# Substitutions in a minibinder against a bacterial HPt domain

The target is a bacterial protein containing a histidine-containing phosphotransfer (HPt) domain. Its binding site consists of helical surfaces and a short loop, which an 88-residue minibinder faces mainly with its helices 3 and 4.

Target sequence: MTDRFRQERIKNYLLNQFNLPAEQIETMIPGFITSLADHLAKLEEAFHGGDLEKLGRAGHTIKGALLNLGLHECADLAYEIEKKGKKQQGDSELERLFVTLRDTLQPYLQ

Starting binder sequence: MTEEEKERRKRELLREVAAILATSKDPERVKRAIERLEKLEKLDMSLLRVVIEEFDRQIKASGKPYTKQQFERFAKVVLKILEIAAEN

In silico complex, binder last:
Amino acid sequence: MTDRFRQERIKNYLLNQFNLPAEQIETMIPGFITSLADHLAKLEEAFHGGDLEKLGRAGHTIKGALLNLGLHECADLAYEIEKKGKKQQGDSELERLFVTLRDTLQPYLQ
Amino acid sequence: MTEEEKERRKRELLREVAAILATSKDPERVKRAIERLEKLEKLDMSLLRVVIEEFDRQIKASGKPYTKQQFERFAKVVLKILEIAAEN
């Protein structure tokens, strides 16, 4: 049930953005979710690898992907991660931001 | 070239790509159209709308439902545009 509510939010956002039948939006959602999961995996790889410049770029990309799907709170977290990466600030706050983003996105990504 | 002219050319290219996806049975023509799209920068949701609307228009004009393969190619292009837009 939680997962259905989360994907319905993405669907409804996209329906409001496009003049496209709901059936077509629904058919595309699995691909968008897979793409988002791939962006998160790349962000996680950069985070664990300690490459802060790569992390900043990955944060920028997932922020854009989240905005495209209407997930603005998650995009704000990704933006904070992007800024930390660009400023070379690999601190405990960066870890907290990453964990929060991952956990917040998990219900969307099943 | 002005920013408005650059945007107009992007829209024209995207409509062309969408039309090829909706009408062509030639895999090489479809592949080349996608490759032209992959060279674009600074795509956004308004440009994604152009592709979606043109594909739908062409399918409706054909009088036939789209095939599974046509939709899969279309969905892949939509996803690619979203990925490019995520980069800025």

All structures and outcomes here are computed, and none comes from measurement. Each mutant is made from the running best and compared with it.

## I52Y/A85M

Binder I52, on helix 3, rests against target F18 and L20, while A85, on helix 4, grazes target N68. The mutant ranks higher and becomes the running best. M85 packs against N68, whereas Y52 only brushes target F18 and N19. Neither substitution can be credited separately.

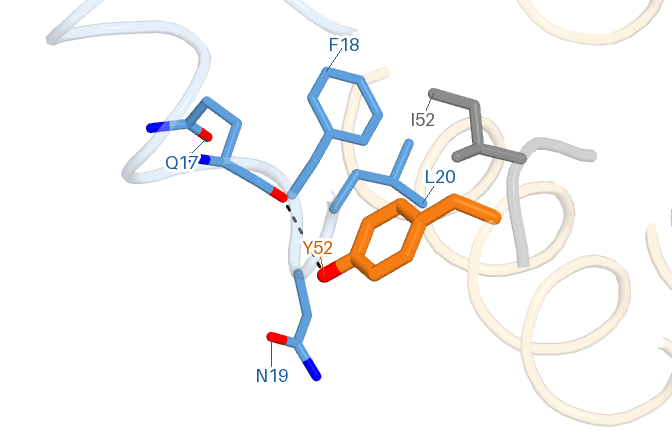
I52Y, with the old side chain in gray, the new one in orange and target Q17, F18, N19 and L20 in blue. Here and below, any dashes link polar atoms that lie close in one sampled model; the description keeps to bonds found in a majority of the models.

## L48Y/E83S

Binder L48, on helix 3, contacts target F18, and E83, on helix 4, lightly touches target S35. The pair is predicted to be very harmful and is dropped. No reliable pose emerges, so crowding by the larger tyrosine is only a possibility.

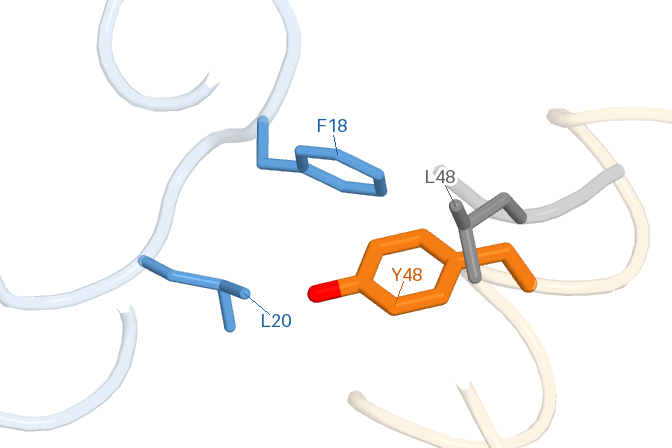
L48Y beside target F18 and L20.

## F71E

Binder F71, on helix 4, lies against target Q24. Glutamate is predicted to be harmless, but brings no gain and is not kept. E71 scarcely reaches Q24, and binder F74 loses its packing there, suggesting that these contacts contribute little.

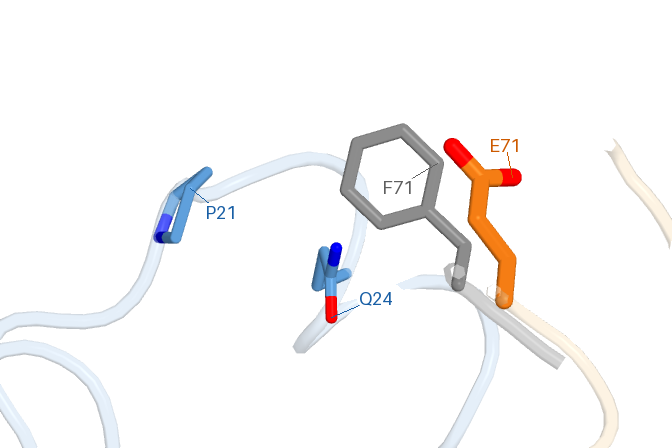
F71E near target P21 and Q24.

## M45L/A86E

Binder M45, on helix 3, touches target Q17, and A86, on helix 4, sits against target G64 and A65. This mutant ranks far lower and is discarded. Its pose is uncertain. Glutamate may not fit where alanine approaches the target helix so closely, although M45L could also contribute.

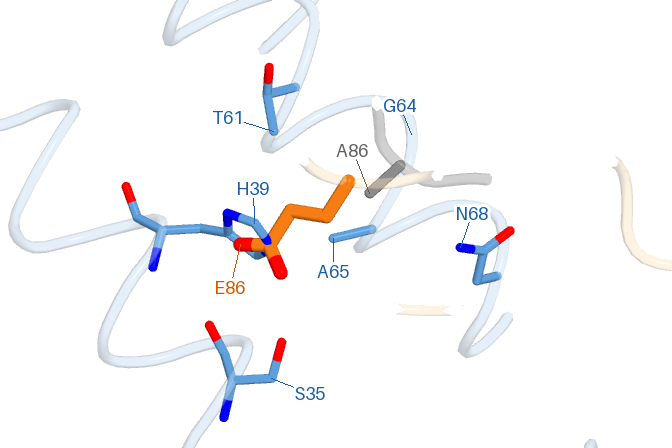
A86E laid onto the earlier pose, near target T61, G64, A65 and N68.

## R49H/L79W

On helix 3, binder R49 hydrogen-bonds to the backbone of target Q17; on helix 4, L79 covers target G31 and F32. The combination is predicted to be harmful, so the running best stands. The complex cannot be modelled reliably, but histidine may be too short for the bond, or tryptophan too bulky.

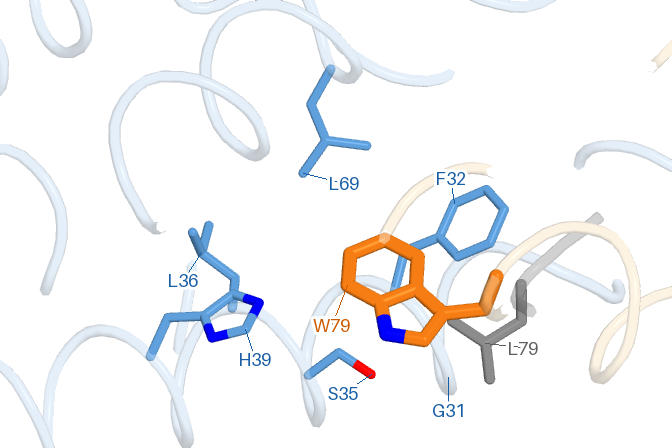
L79W with target G31, F32, S35 and L36.

## L82F

Binder L82, on helix 4, meets target F32 and N68 and forms a backbone hydrogen bond with N68. Phenylalanine ranks higher and is carried forward. It retains those contacts and adds target L14 and L69, probably filling a hydrophobic pocket more completely.

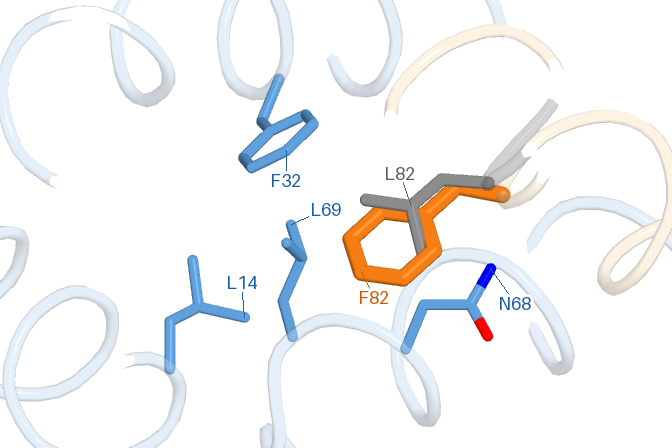
L82F among target L14, F32, N68 and L69.

## F82I

Binder F82 now contacts target L14, F32, N68 and L69. Isoleucine is predicted to be very harmful, and F82 stays. I82 keeps F32 and N68, including the hydrogen bond, but loses L14 and L69. Like leucine, it appears to lack the reach of the aromatic ring.

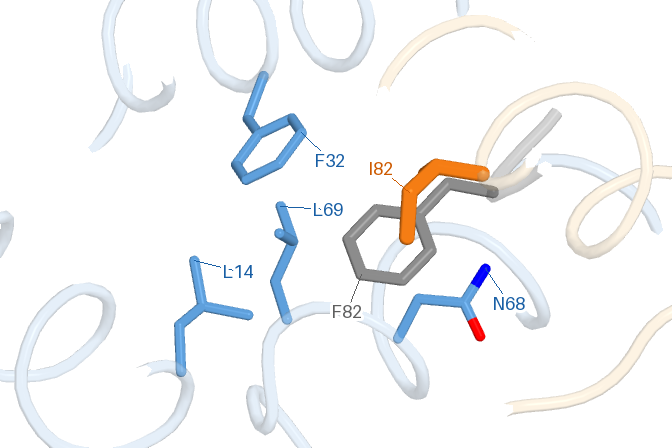
F82I among target L14, F32, N68 and L69.

## Y52M/V78G

In the running best, Y52 leans on target L20, and V78, on helix 4, on target M28 and F32. Together the substitutions are predicted to be helpful, and both are kept. M52 packs against target F18 and M28, while G78 makes only faint contact. Binder E53 gains packing and a hydrogen bond with target N19, although F82 loses target L14. A flexible methionine and less bulk at 78 may let the helices settle differently, but their effects are not separated.

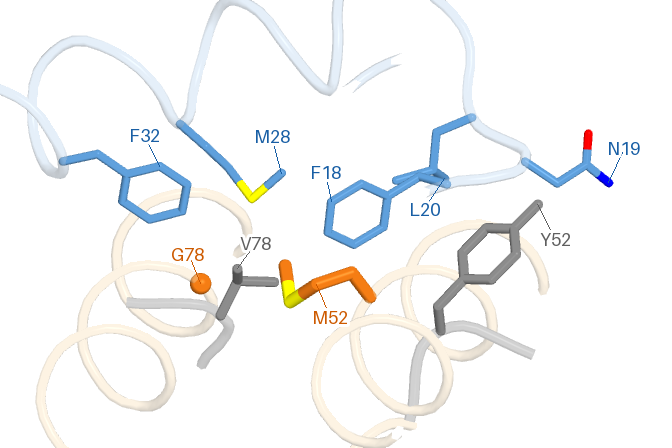
Y52M/V78G with target F18, L20, M28 and F32.

## F74L

Binder F74, on helix 4, lies across target Q24 and M28. The ranking is essentially unchanged, and F74 is retained. L74 contacts target L20 and Q24, while binder A75 picks up M28, so redistributed packing may compensate for the missing ring.

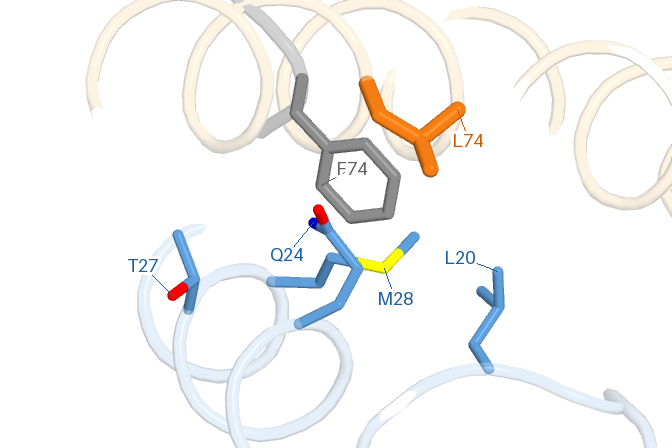
F74L beside target L20, Q24, T27 and M28.

## E83N

Binder E83 makes marginal contact with target S35. Asparagine is predicted to be harmless and is not adopted. N83 forms a hydrogen bond to S35, which may yield little because it replaces bonds to water.

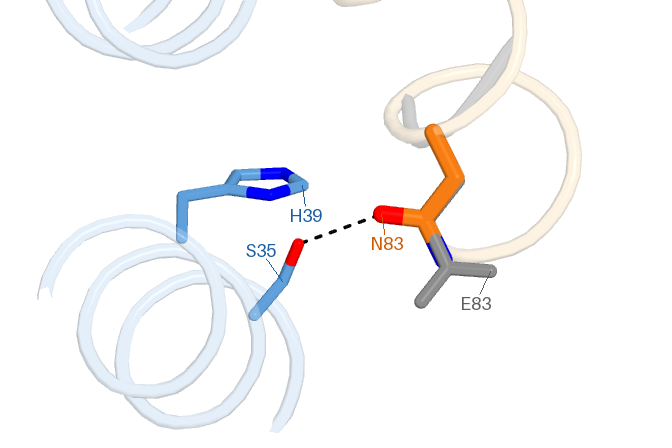
E83N near target S35 and H39.

## D56N

Binder D56, on helix 3, rests on L20 in the target loop. The mutant ranks far lower, leaving D56 in place. N56 only skims target N19, L20 and P21, and binder E53 loses its packing and hydrogen bond with N19. Because the two side chains are similar in size, aspartate's charge or hydrogen-bonding pattern may help position the helix against the loop.

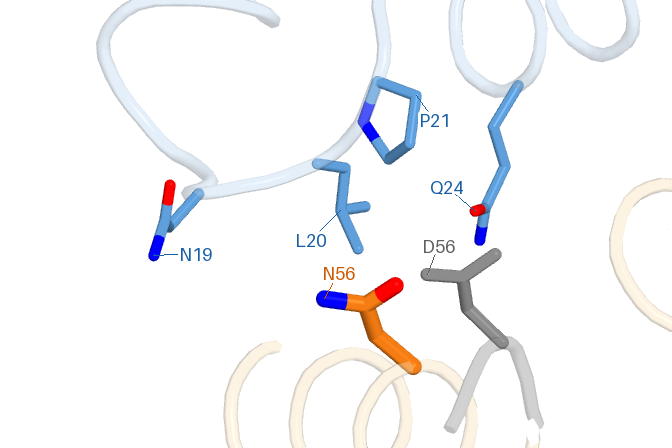
D56N beside target N19, L20 and P21.

## L48R/A86K

Binder L48 contacts target F18, and binder A86 contacts target A65. These substitutions are predicted to be very harmful, and neither is kept. There is no dependable pose to inspect. Both put long, charged side chains at nonpolar contacts, so either could be responsible.

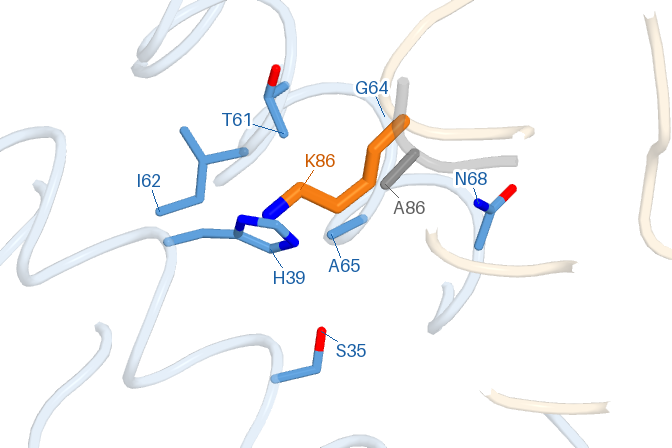
A86K laid onto the earlier pose, near target T61, G64, A65 and N68.

## F74S/A75L

Binder F74 packs against target Q24 and M28, while its neighbor A75 grazes target T27 and M28. The pair ranks far lower and is set aside. L75 reaches M28, but S74 keeps only a slight contact with Q24, and binder L79 loses target G31. Since leucine is tolerated at 74, lost hydrophobic bulk there is a plausible cause, as is crowding at 75.

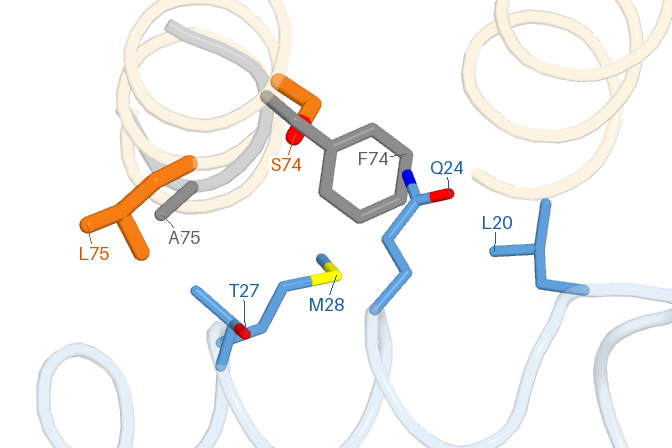
F74S/A75L with target Q24, T27 and M28.

## M85A

Binder M85 lies against target N68. Restoring the starting alanine is predicted to be helpful and gives the new running best. A85 hardly touches N68, but binder M45 gains target F32, and binder L48 moves from target F18 to L20 and M28. The smaller residue may allow better seating overall, which suggests that methionine's extra contact is dispensable.

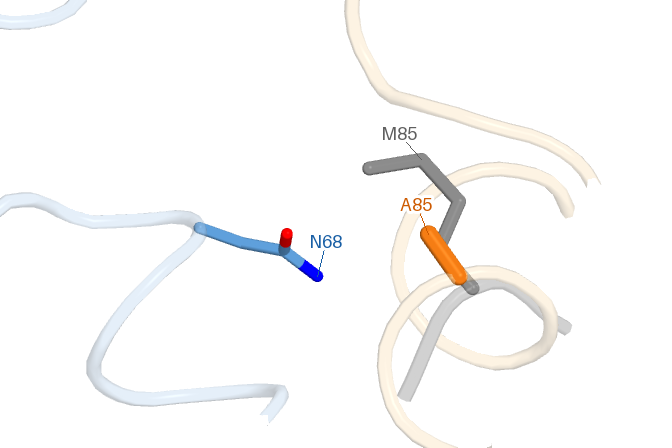
M85A next to target N68.

## R49F

Binder R49 now packs against target N19 and hydrogen-bonds to its backbone. Phenylalanine ranks about level, so R49 remains. Binder F49 and M52 both contact target L20, and this nonpolar packing may offset the lost bond.

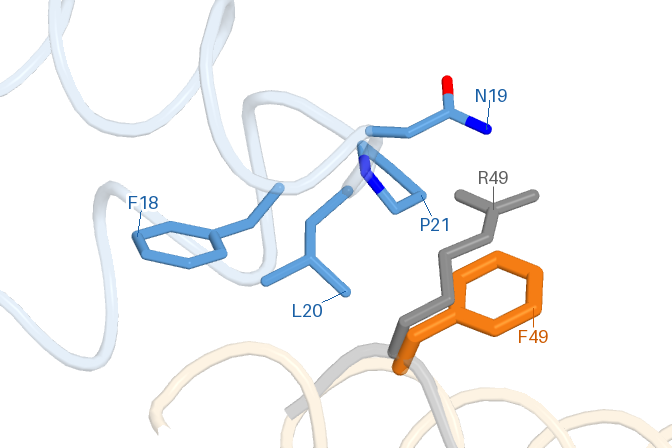
R49F with target F18, N19, L20 and P21.

## A75W/A85Q

Binder A75 sits against target T27 and M28, and binder A85 just reaches target N68. The mutant ranks far lower and is not carried forward. No trustworthy pose is available. Both substitutions enlarge an alanine, in line with the earlier hints that space is limited at these positions, but neither is tested alone.

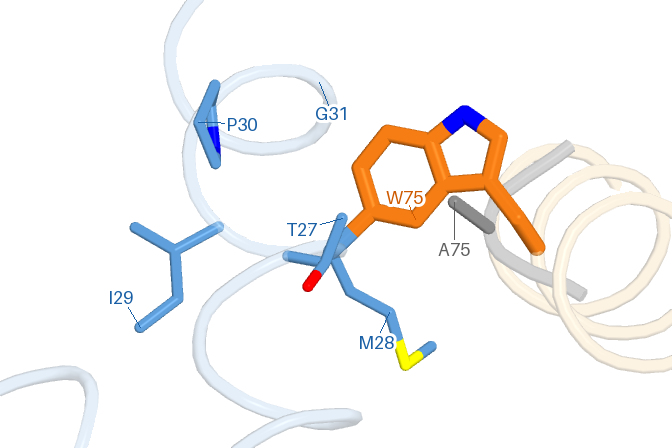
A75W near target T27, M28 and G31.

## N88Q

Binder N88, in the terminal loop, makes a backbone hydrogen bond with target H60. Glutamine is predicted to be very harmful, and N88 is retained. The bond persists, while the distant binder residues L48 and R49 shift from target L20 and N19 toward F18 and Q17. The local contacts do not explain the drop.

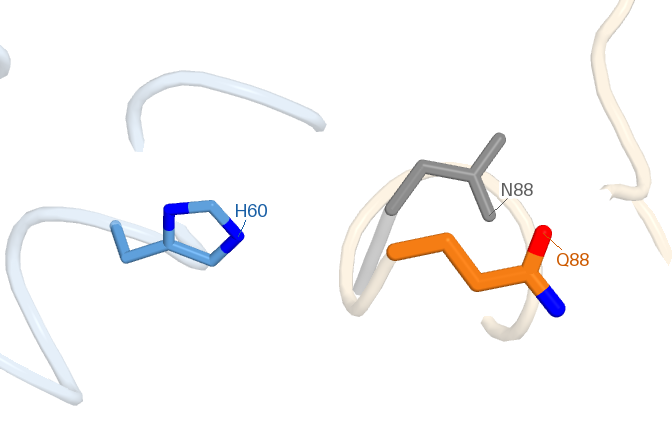
N88Q beside target H60.

## The final design: I52M/V78G/L82F

The overall best is the design obtained with M85A. It ranks far higher than the start, differs from it by I52M/V78G/L82F, and has a confidently predicted interface.

Final binder sequence: MTEEEKERRKRELLREVAAILATSKDPERVKRAIERLEKLEKLDMSLLRVVMEEFDRQIKASGKPYTKQQFERFAKVGLKIFEIAAEN

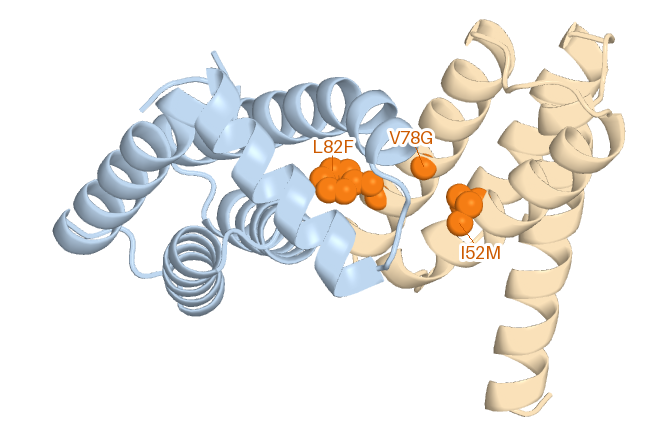
The final complex, with the target in pale blue, the binder in pale orange and the side chains that differ from the start as orange spheres.

## What the target wants from a binder

The predictions most clearly favor phenylalanine at binder position 82, where it contacts target F32, S35, A65, N68 and L69. Nearby on helix 4 they favor small residues: alanine at 85 and, on evidence from paired substitutions only, glycine at 78 and alanine at 75 and 86.

On helix 3, the favored design presents nonpolar M45, L48 and M52 to the surface around target F18, L20, P21 and M28. Binder F74 and L79 extend the nonpolar contact on helix 4, with leucine serving about as well at 74. Positions 49, 71 and 83 each tolerate a change in chemistry.

The predictions argue against smaller aliphatic residues at 82 and against the seemingly conservative D56N and N88Q. They also disfavor the pairs that place long, charged residues at 86, tyrosine or arginine at 48, serine at 74, or added bulk at 75 or 79.